# Fitting a minibinder to a nitroreductase surface

This site on nitroreductase poses a mixed chemical problem. Its helices expose leucine, valine and methionine, while the neighboring strands and loops set nonpolar side chains among charged arginines. A binder spanning both regions must cover greasy surface without leaving buried polar groups short of partners.

Target sequence: MVAPLTRTRAFRAIGPVALPPAERVMAVLTRGRVQLSGLLVPSLVLHSTGARSGEPRDTYLMYTPDGPGRAIIAGTSFAQEKHPAWTYNLLAHPDAAITVRGRRIAVRARLITAADEREAAWARIEAQWPGYRAYERDSGRVVRLFRLTHQA

Starting minibinder, 93 residues: GLKEVLEELKEFFENVEEFDEKEFKEIFFKLLSEFSKELLKLEEIKEPYKRLFFRLIAYYRAYKENQIDPDPEELEKKKQEVLKAIEEALKAA

In silico complex, binder last:
Amino acid sequence: MVAPLTRTRAFRAIGPVALPPAERVMAVLTRGRVQLSGLLVPSLVLHSTGARSGEPRDTYLMYTPDGPGRAIIAGTSFAQEKHPAWTYNLLAHPDAAITVRGRRIAVRARLITAADEREAAWARIEAQWPGYRAYERDSGRVVRLFRLTHQA
Amino acid sequence: GLKEVLEELKEFFENVEEFDEKEFKEIFFKLLSEFSKELLKLEEIKEPYKRLFFRLIAYYRAYKENQIDPDPEELEKKKQEVLKAIEEALKAA
């Protein structure tokens, strides 16, 4: 039940409360087909190693910039009850890579476990995408948050 | 008005490297909002304003990408594209 809740209701609930003039211009220019907020959330390809298989795995993820050479990725999996496979991959094999703008970047993944660090990470995620943490509540689990740090 | 906001955008982007991330985001979104408010007053959003609007979005995306994967030449290119779009918008204002 990902697309109807995530795409439509979440944006509409967030939209009326925080519908800035720029979202209105985007709606006019695209006849409502494109949400500005969707274009402002950057994405990457995560290159992880299968936790058990050792095989390479590629996953398309949205991310939150977290200062120079750092990013946060969240295992929300659209509120599904199970953690996404890529989170197990990073726990088993924390040396990974990402692709941004077609460039492959070596990274190290660290699970964010401290309560204050998790709250700060969620605050940064929410600043970029208000309402995103609802996926954690709806999933019934503690969503795994990873800080990716550039290794070069 | 519109012309005043365009001139503020020009000054901002001419000096954009002087701002840290927090300052950049605060000013960028303030100016994007003011520009958008002016555009919504128009019966028709002319092509130079439409182009500038999308160039601003593209710059923001490049700015965020530059944080994780630094490419100052690409960021500078996007900045110049914004400045050019501002000048075209000023001519139309």

The binder's second and third helices lie against the target's helices, and the end of the third reaches the strands and loops. All structures here are predicted, and each outcome comes from comparing computed interface scores, with nothing measured. Every mutant is built on the running best and judged against it.

## S33F/D69E

Problem: What happens with phenylalanine at position 33 in helix 2 and a longer acid at loop position 69?

Solution: S33F/D69E is a poorer predicted binder. Originally, S33 grazes target P21, while D69 forms salt bridges with target R101 and R103, makes a backbone hydrogen bond to R101 and touches target I105. The mutant cannot be placed reliably, so contacts do not explain the decline.

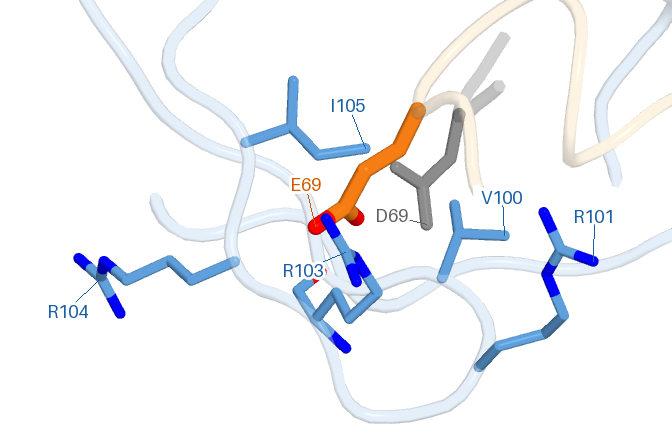
D69E overlaid on the earlier design's pose near target R101, R103 and I105, with the old side chain gray, the new one orange and target residues blue. The close-ups each come from a single predicted structure, whose polar contacts are dashed; a bond that most other predictions lack is treated as absent in the text.

## K64N/I68F

Problem: How does the end of helix 3 respond to asparagine at 64 and phenylalanine at 68?

Solution: Computed binding goes down with K64N/I68F. In the starting design, K64 rests on target P65, and I68 sits among target Y63, R70, A71, I98 and V100. The mutant has no dependable binding geometry, and this pair alone cannot show which mutation is responsible.

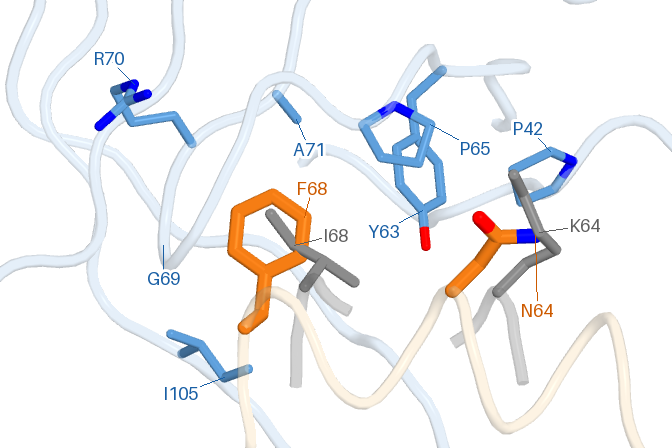
K64N and I68F with target P42, Y63, P65, R70 and A71.

## L39M/D69Q

Problem: What if methionine replaces a helix 2 leucine while the loop aspartate becomes a neutral glutamine?

Solution: L39M/D69Q is predicted to be very harmful. The mutations alter both L39, which lies against target V25, and D69, the partner of target R101 and R103. Where the new side chains go is uncertain, leaving the cause open.

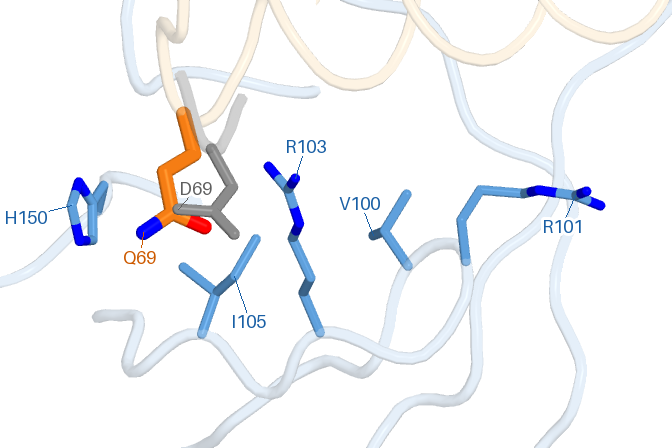
D69Q with target R101, R103, I105 and H150.

## I68F

Problem: What does phenylalanine at 68 do alone?

Solution: I68F is expected to enhance affinity greatly, and it becomes the running best. The ring keeps all of isoleucine's neighbors and adds target P65 and G69. A backbone hydrogen bond with target G69 passes from binder Q67 to F68, and binder P70 now touches target P68.

The broad, nonpolar ring probably fills this recess more completely than isoleucine does. The result also points to K64N as the liability in the earlier pair.

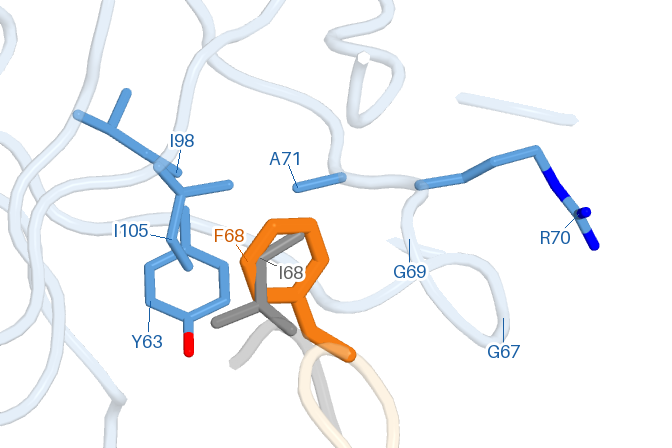
I68F among target Y63, G69, R70, A71 and I98.

## F54M

Problem: How does a flexible methionine compare with the ring at position 54 in helix 3?

Solution: F54M is predicted to be harmless, with no clear gain, so it is not kept. F54 touches target M26 and L29, whereas methionine reaches only M26. Binder I57 picks up target L40, which may offset that loss.

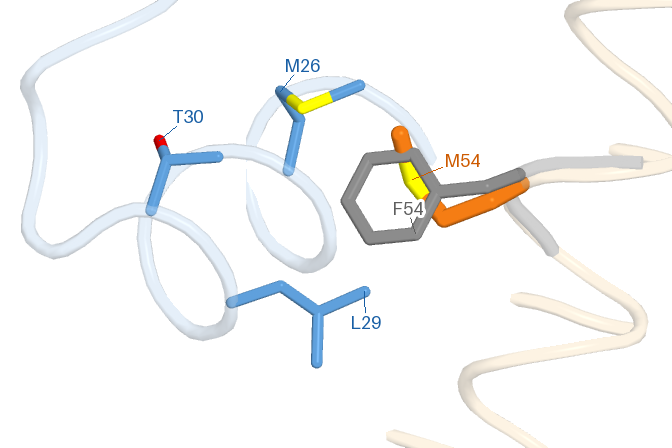
F54M beside target M26, L29 and T30.

## K25D/K50V

Problem: What follows when lysines in helices 2 and 3 become aspartate and valine?

Solution: K25D/K50V is far inferior by the score. In the running best, K25 hydrogen-bonds to the backbone of target A127, and K50 leans on target L29. Aspartate cannot donate that bond and valine has less reach. Either could matter, but the mutant yields no trustworthy pose to check.

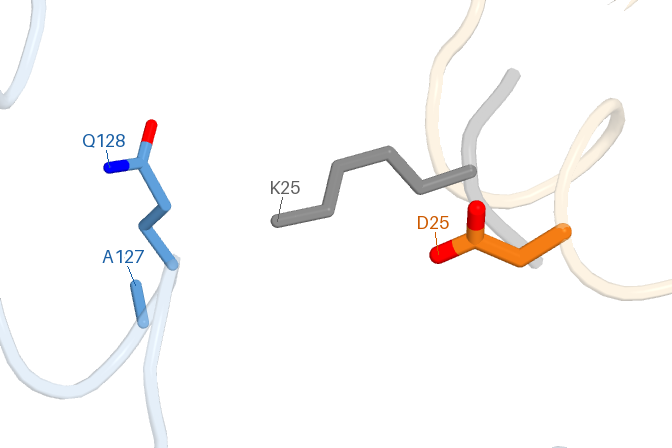
K25D overlaid on the earlier design's pose, near target A127 and Q128.

## K25L/S36Q

Problem: How does helix 2 fare with leucine at 25 and glutamine at 36?

Solution: With K25L/S36Q, computed binding goes down sharply. Leucine cannot reproduce the lysine's hydrogen bond to target A127, and glutamine may be too large for the space S36 occupies against target P21 and A22. Both ideas are tentative, since the mutant's placement is unresolved.

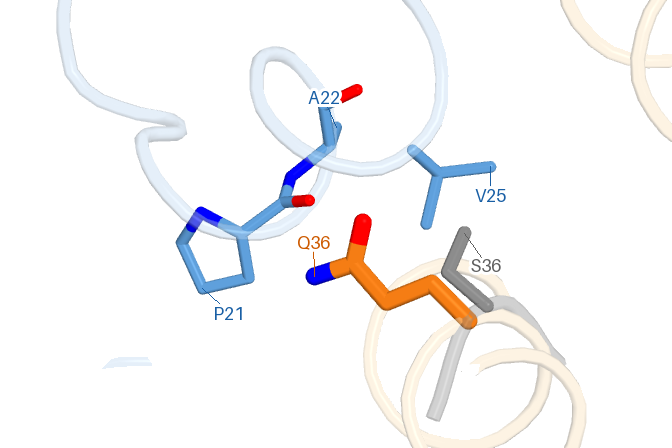
S36Q beside target P21, A22 and V25.

## F53W/F68Y

Problem: What comes of turning two helix 3 phenylalanines into tryptophan and tyrosine?

Solution: F53W/F68Y is a much poorer predicted binder. W53 keeps target A22, V25 and L29 but trades M26 for L36. Y68 gains a hydrogen bond to target H150 while losing target P65 and V100, and binder K64 loses a hydrogen bond to target Q128.

The larger rings may disturb a close fit, though their effects cannot be separated. A new hydrogen bond does not guarantee a better interface.

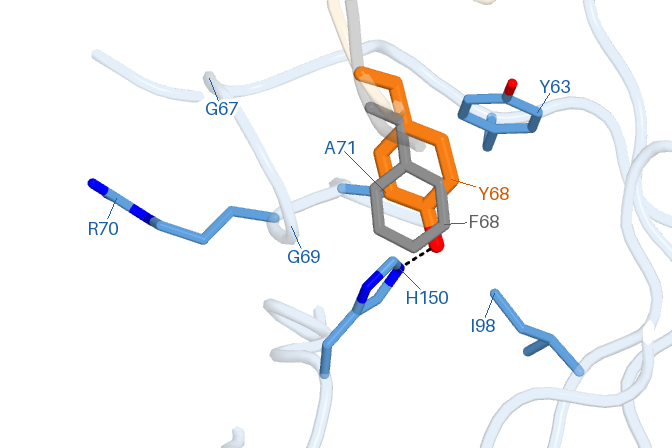
F68Y with target Y63, G69, I98 and H150.

## S33T/D69I

Problem: What is the effect of two branched side chains, threonine at 33 and isoleucine at 69?

Solution: S33T/D69I is predicted to be helpful, and both mutations join I68F in the running best. T33 settles against target P21, which serine only skims. I69 gives up the salt bridges but keeps the backbone hydrogen bond to target R101 and nestles against target I105 and H150. Binder P70 loses its contact with target P68.

Added nonpolar contact plausibly outweighs the lost charge pairs, which often contribute little when exposed to water. Neither mutation is tested alone, so the credit belongs to the pair.

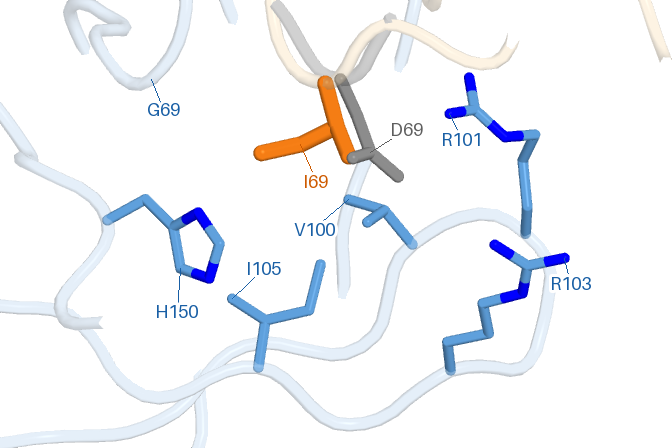
D69I with target R101, R103, I105 and H150.

## S36N

Problem: What does asparagine do in place of the serine at 36?

Solution: S36N is expected to reduce affinity substantially. Asparagine retains target P21 and A22 and adds V25, but binder R61 no longer rests on target L39. The larger amide may wedge the helices apart or bury unpaired polar atoms. Either reading fits the earlier mutant containing S36Q.

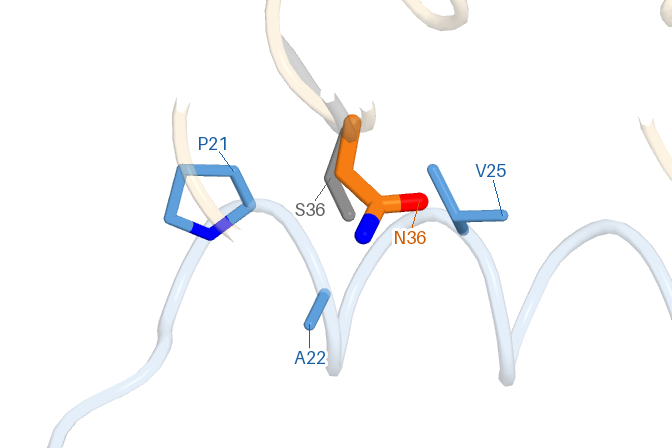
S36N next to target P21, A22 and V25.

## F68T/E74Y

Problem: How do threonine at 68 and tyrosine at 74, in helix 4, affect the design?

Solution: By the score, F68T/E74Y is inferior. T68 keeps the backbone bond to target G69, but the ring's broad packing shrinks to target Y63 alone. Y74 lies against target R101 where E74 forms a salt bridge, and binder D71 now pairs with that arginine.

Binder E65 and I69 gain target V100, while I69 loses its bond to target R101 and its contact with target H150. An underfilled recess at 68 is a likely contributor, though E74Y may share the blame.

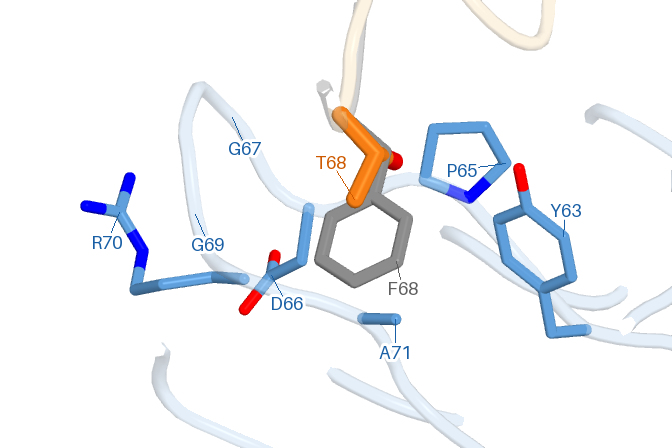
F68T with target Y63, P65, G69, R70 and A71.

## Q67L

Problem: Does it matter whether position 67, near the end of helix 3, is polar or nonpolar?

Solution: Q67L leaves computed binding about the same, and the running best keeps glutamine. Both side chains rest on target P65, suggesting that the amide adds little to this contact.

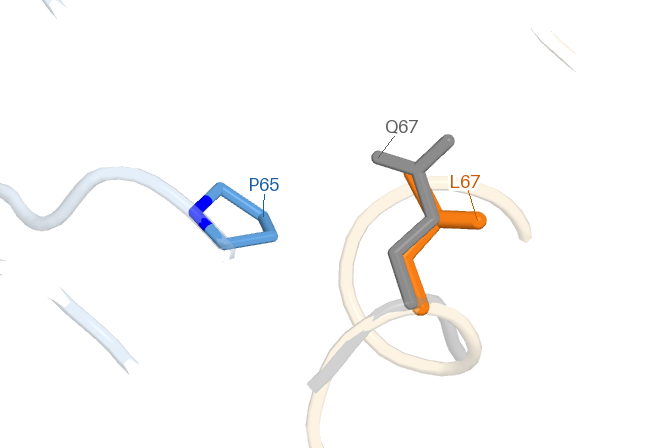
Q67L beside target P65.

## L39W/E65A

Problem: What if position 39 grows to tryptophan while position 65, in helix 3, shrinks to alanine?

Solution: L39W/E65A is predicted to be strongly harmful. W39 meets target V28 instead of V25. A65 still touches target R101, but without the salt bridge or backbone hydrogen bond.

Contacts also change farther away. Binder F29 switches from target L40 to L36, and binder K25 and S36 lose target A127 and A22, respectively. Tryptophan may displace helix 2, although the lost polar contacts could matter as much.

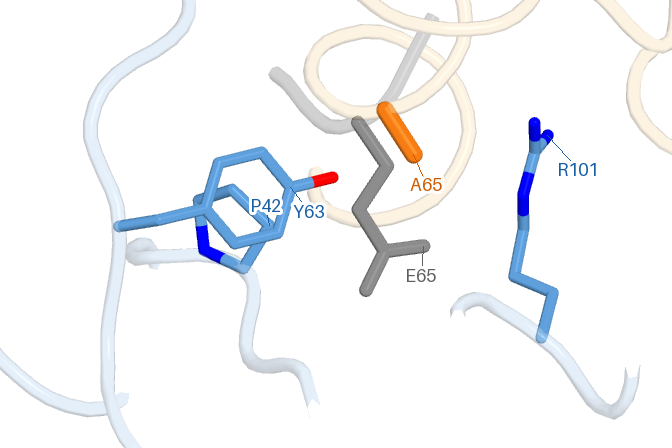
E65A with target P42, Y63 and R101.

## Y60R

Problem: How does arginine compare with tyrosine at position 60 in helix 3?

Solution: Y60R makes a far poorer predicted binder. Tyrosine covers target L40, whereas arginine hydrogen-bonds to its backbone. Binder F29 leaves target L19 and L40 for A22, and binder K25 loses its bond to target A127. A charged group seems a poor substitute for a ring over this leucine, despite some new contacts along helix 2.

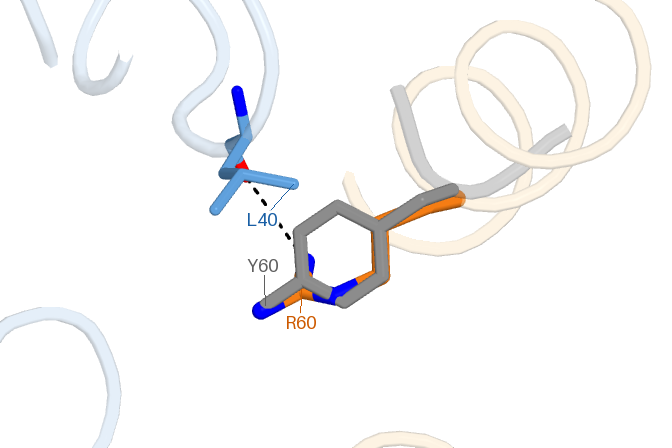
Y60R beside target L40.

## E26R

Problem: What does reversing the charge at position 26 in helix 2 do?

Solution: E26R is essentially neutral by the score and is not carried forward. Neither glutamate nor arginine makes a lasting contact with the target, which probably explains the indifference.

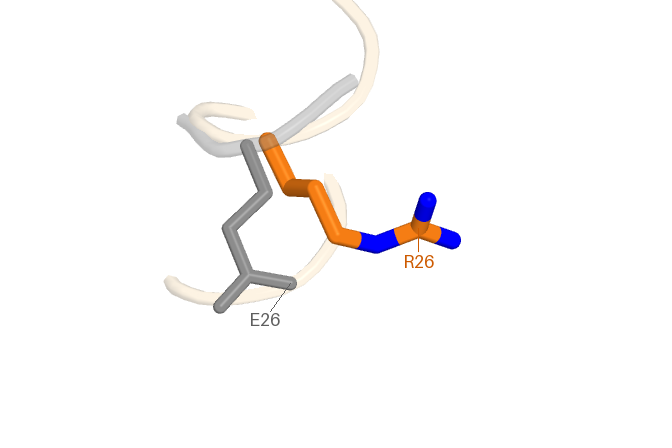
E26R, with no target residue close enough to draw.

## Q67F

Problem: How does an aromatic ring fare at position 67?

Solution: Q67F is expected to reduce affinity. Where glutamine sits against target P65, phenylalanine only brushes target P65, G67 and P68. Binder K64 loses target P65 and Q128, and binder K25 loses target A127. Since leucine is tolerated here, the ring's size or shape is a likelier cause than its nonpolar character.

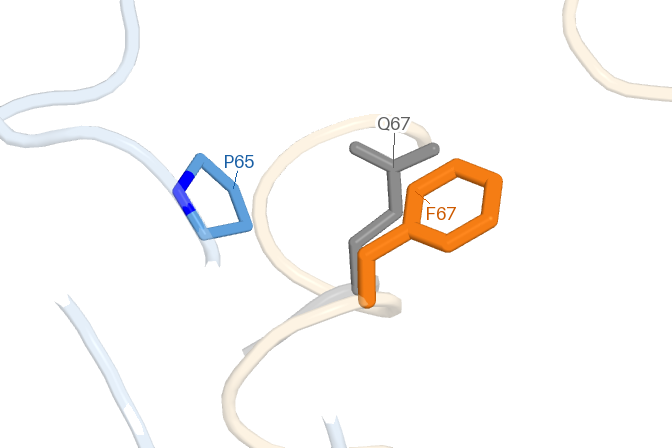
Q67F near target P65.

## F29N/F68W

Problem: What happens when the ring at 29, in helix 2, becomes asparagine and the one at 68 becomes tryptophan?

Solution: Computed binding falls steeply for F29N/F68W. F29 covers target V17, L19 and L40, a greasy patch that a small amide would probably suit poorly, and tryptophan may overfill the recess around F68. With no reliable model of the mutant complex, neither explanation can be confirmed.

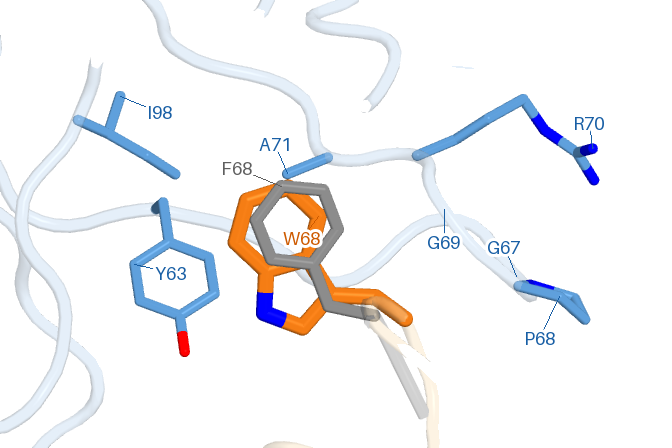
F68W among target Y63, G69, R70, A71 and I98.

## The final design

The overall best is S33T/I68F/D69I, a far better predicted binder than the start, with a confidently modelled interface.

Final sequence: GLKEVLEELKEFFENVEEFDEKEFKEIFFKLLTEFSKELLKLEEIKEPYKRLFFRLIAYYRAYKENQFIPDPEELEKKKQEVLKAIEEALKAA

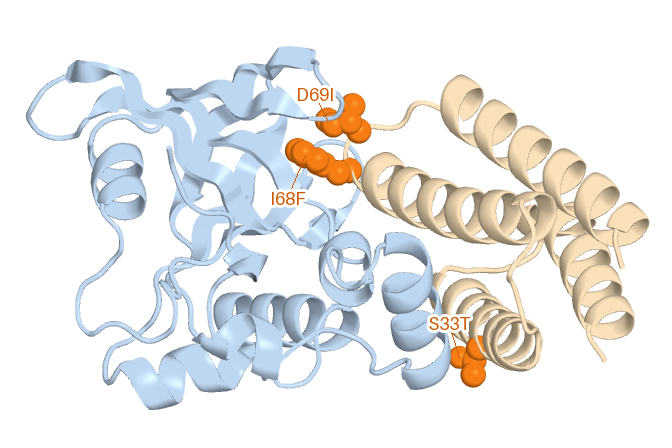
The final complex, with the target pale blue, the binder pale orange and the side chains from S33T/I68F/D69I as orange spheres.

## What this target wants from a binder

The predictions favor nonpolar side chains sized to their surroundings. The clearest case is phenylalanine at binder position 68, in the recess by target Y63, A71 and I98. Threonine at 33 and isoleucine at 69 are favored as a pair. Against the target's helices, the models prefer a small serine at 36 and tyrosine over arginine at 60, with binder F29, L39 and F53 supplying further nonpolar cover.

Binder K25, K64 and E65 provide polar links to target A127, Q128 and R101, respectively. They look worth keeping, although each is changed only in a double mutant. There is more freedom at 26, at 54 for methionine and at 67 for leucine.

The predictions argue against an amide at 36, arginine at 60 and phenylalanine at 67. On the weaker evidence of paired mutations, they also discourage tryptophan at 39 or 53, asparagine at 29, and replacing F68 with threonine, tyrosine or tryptophan.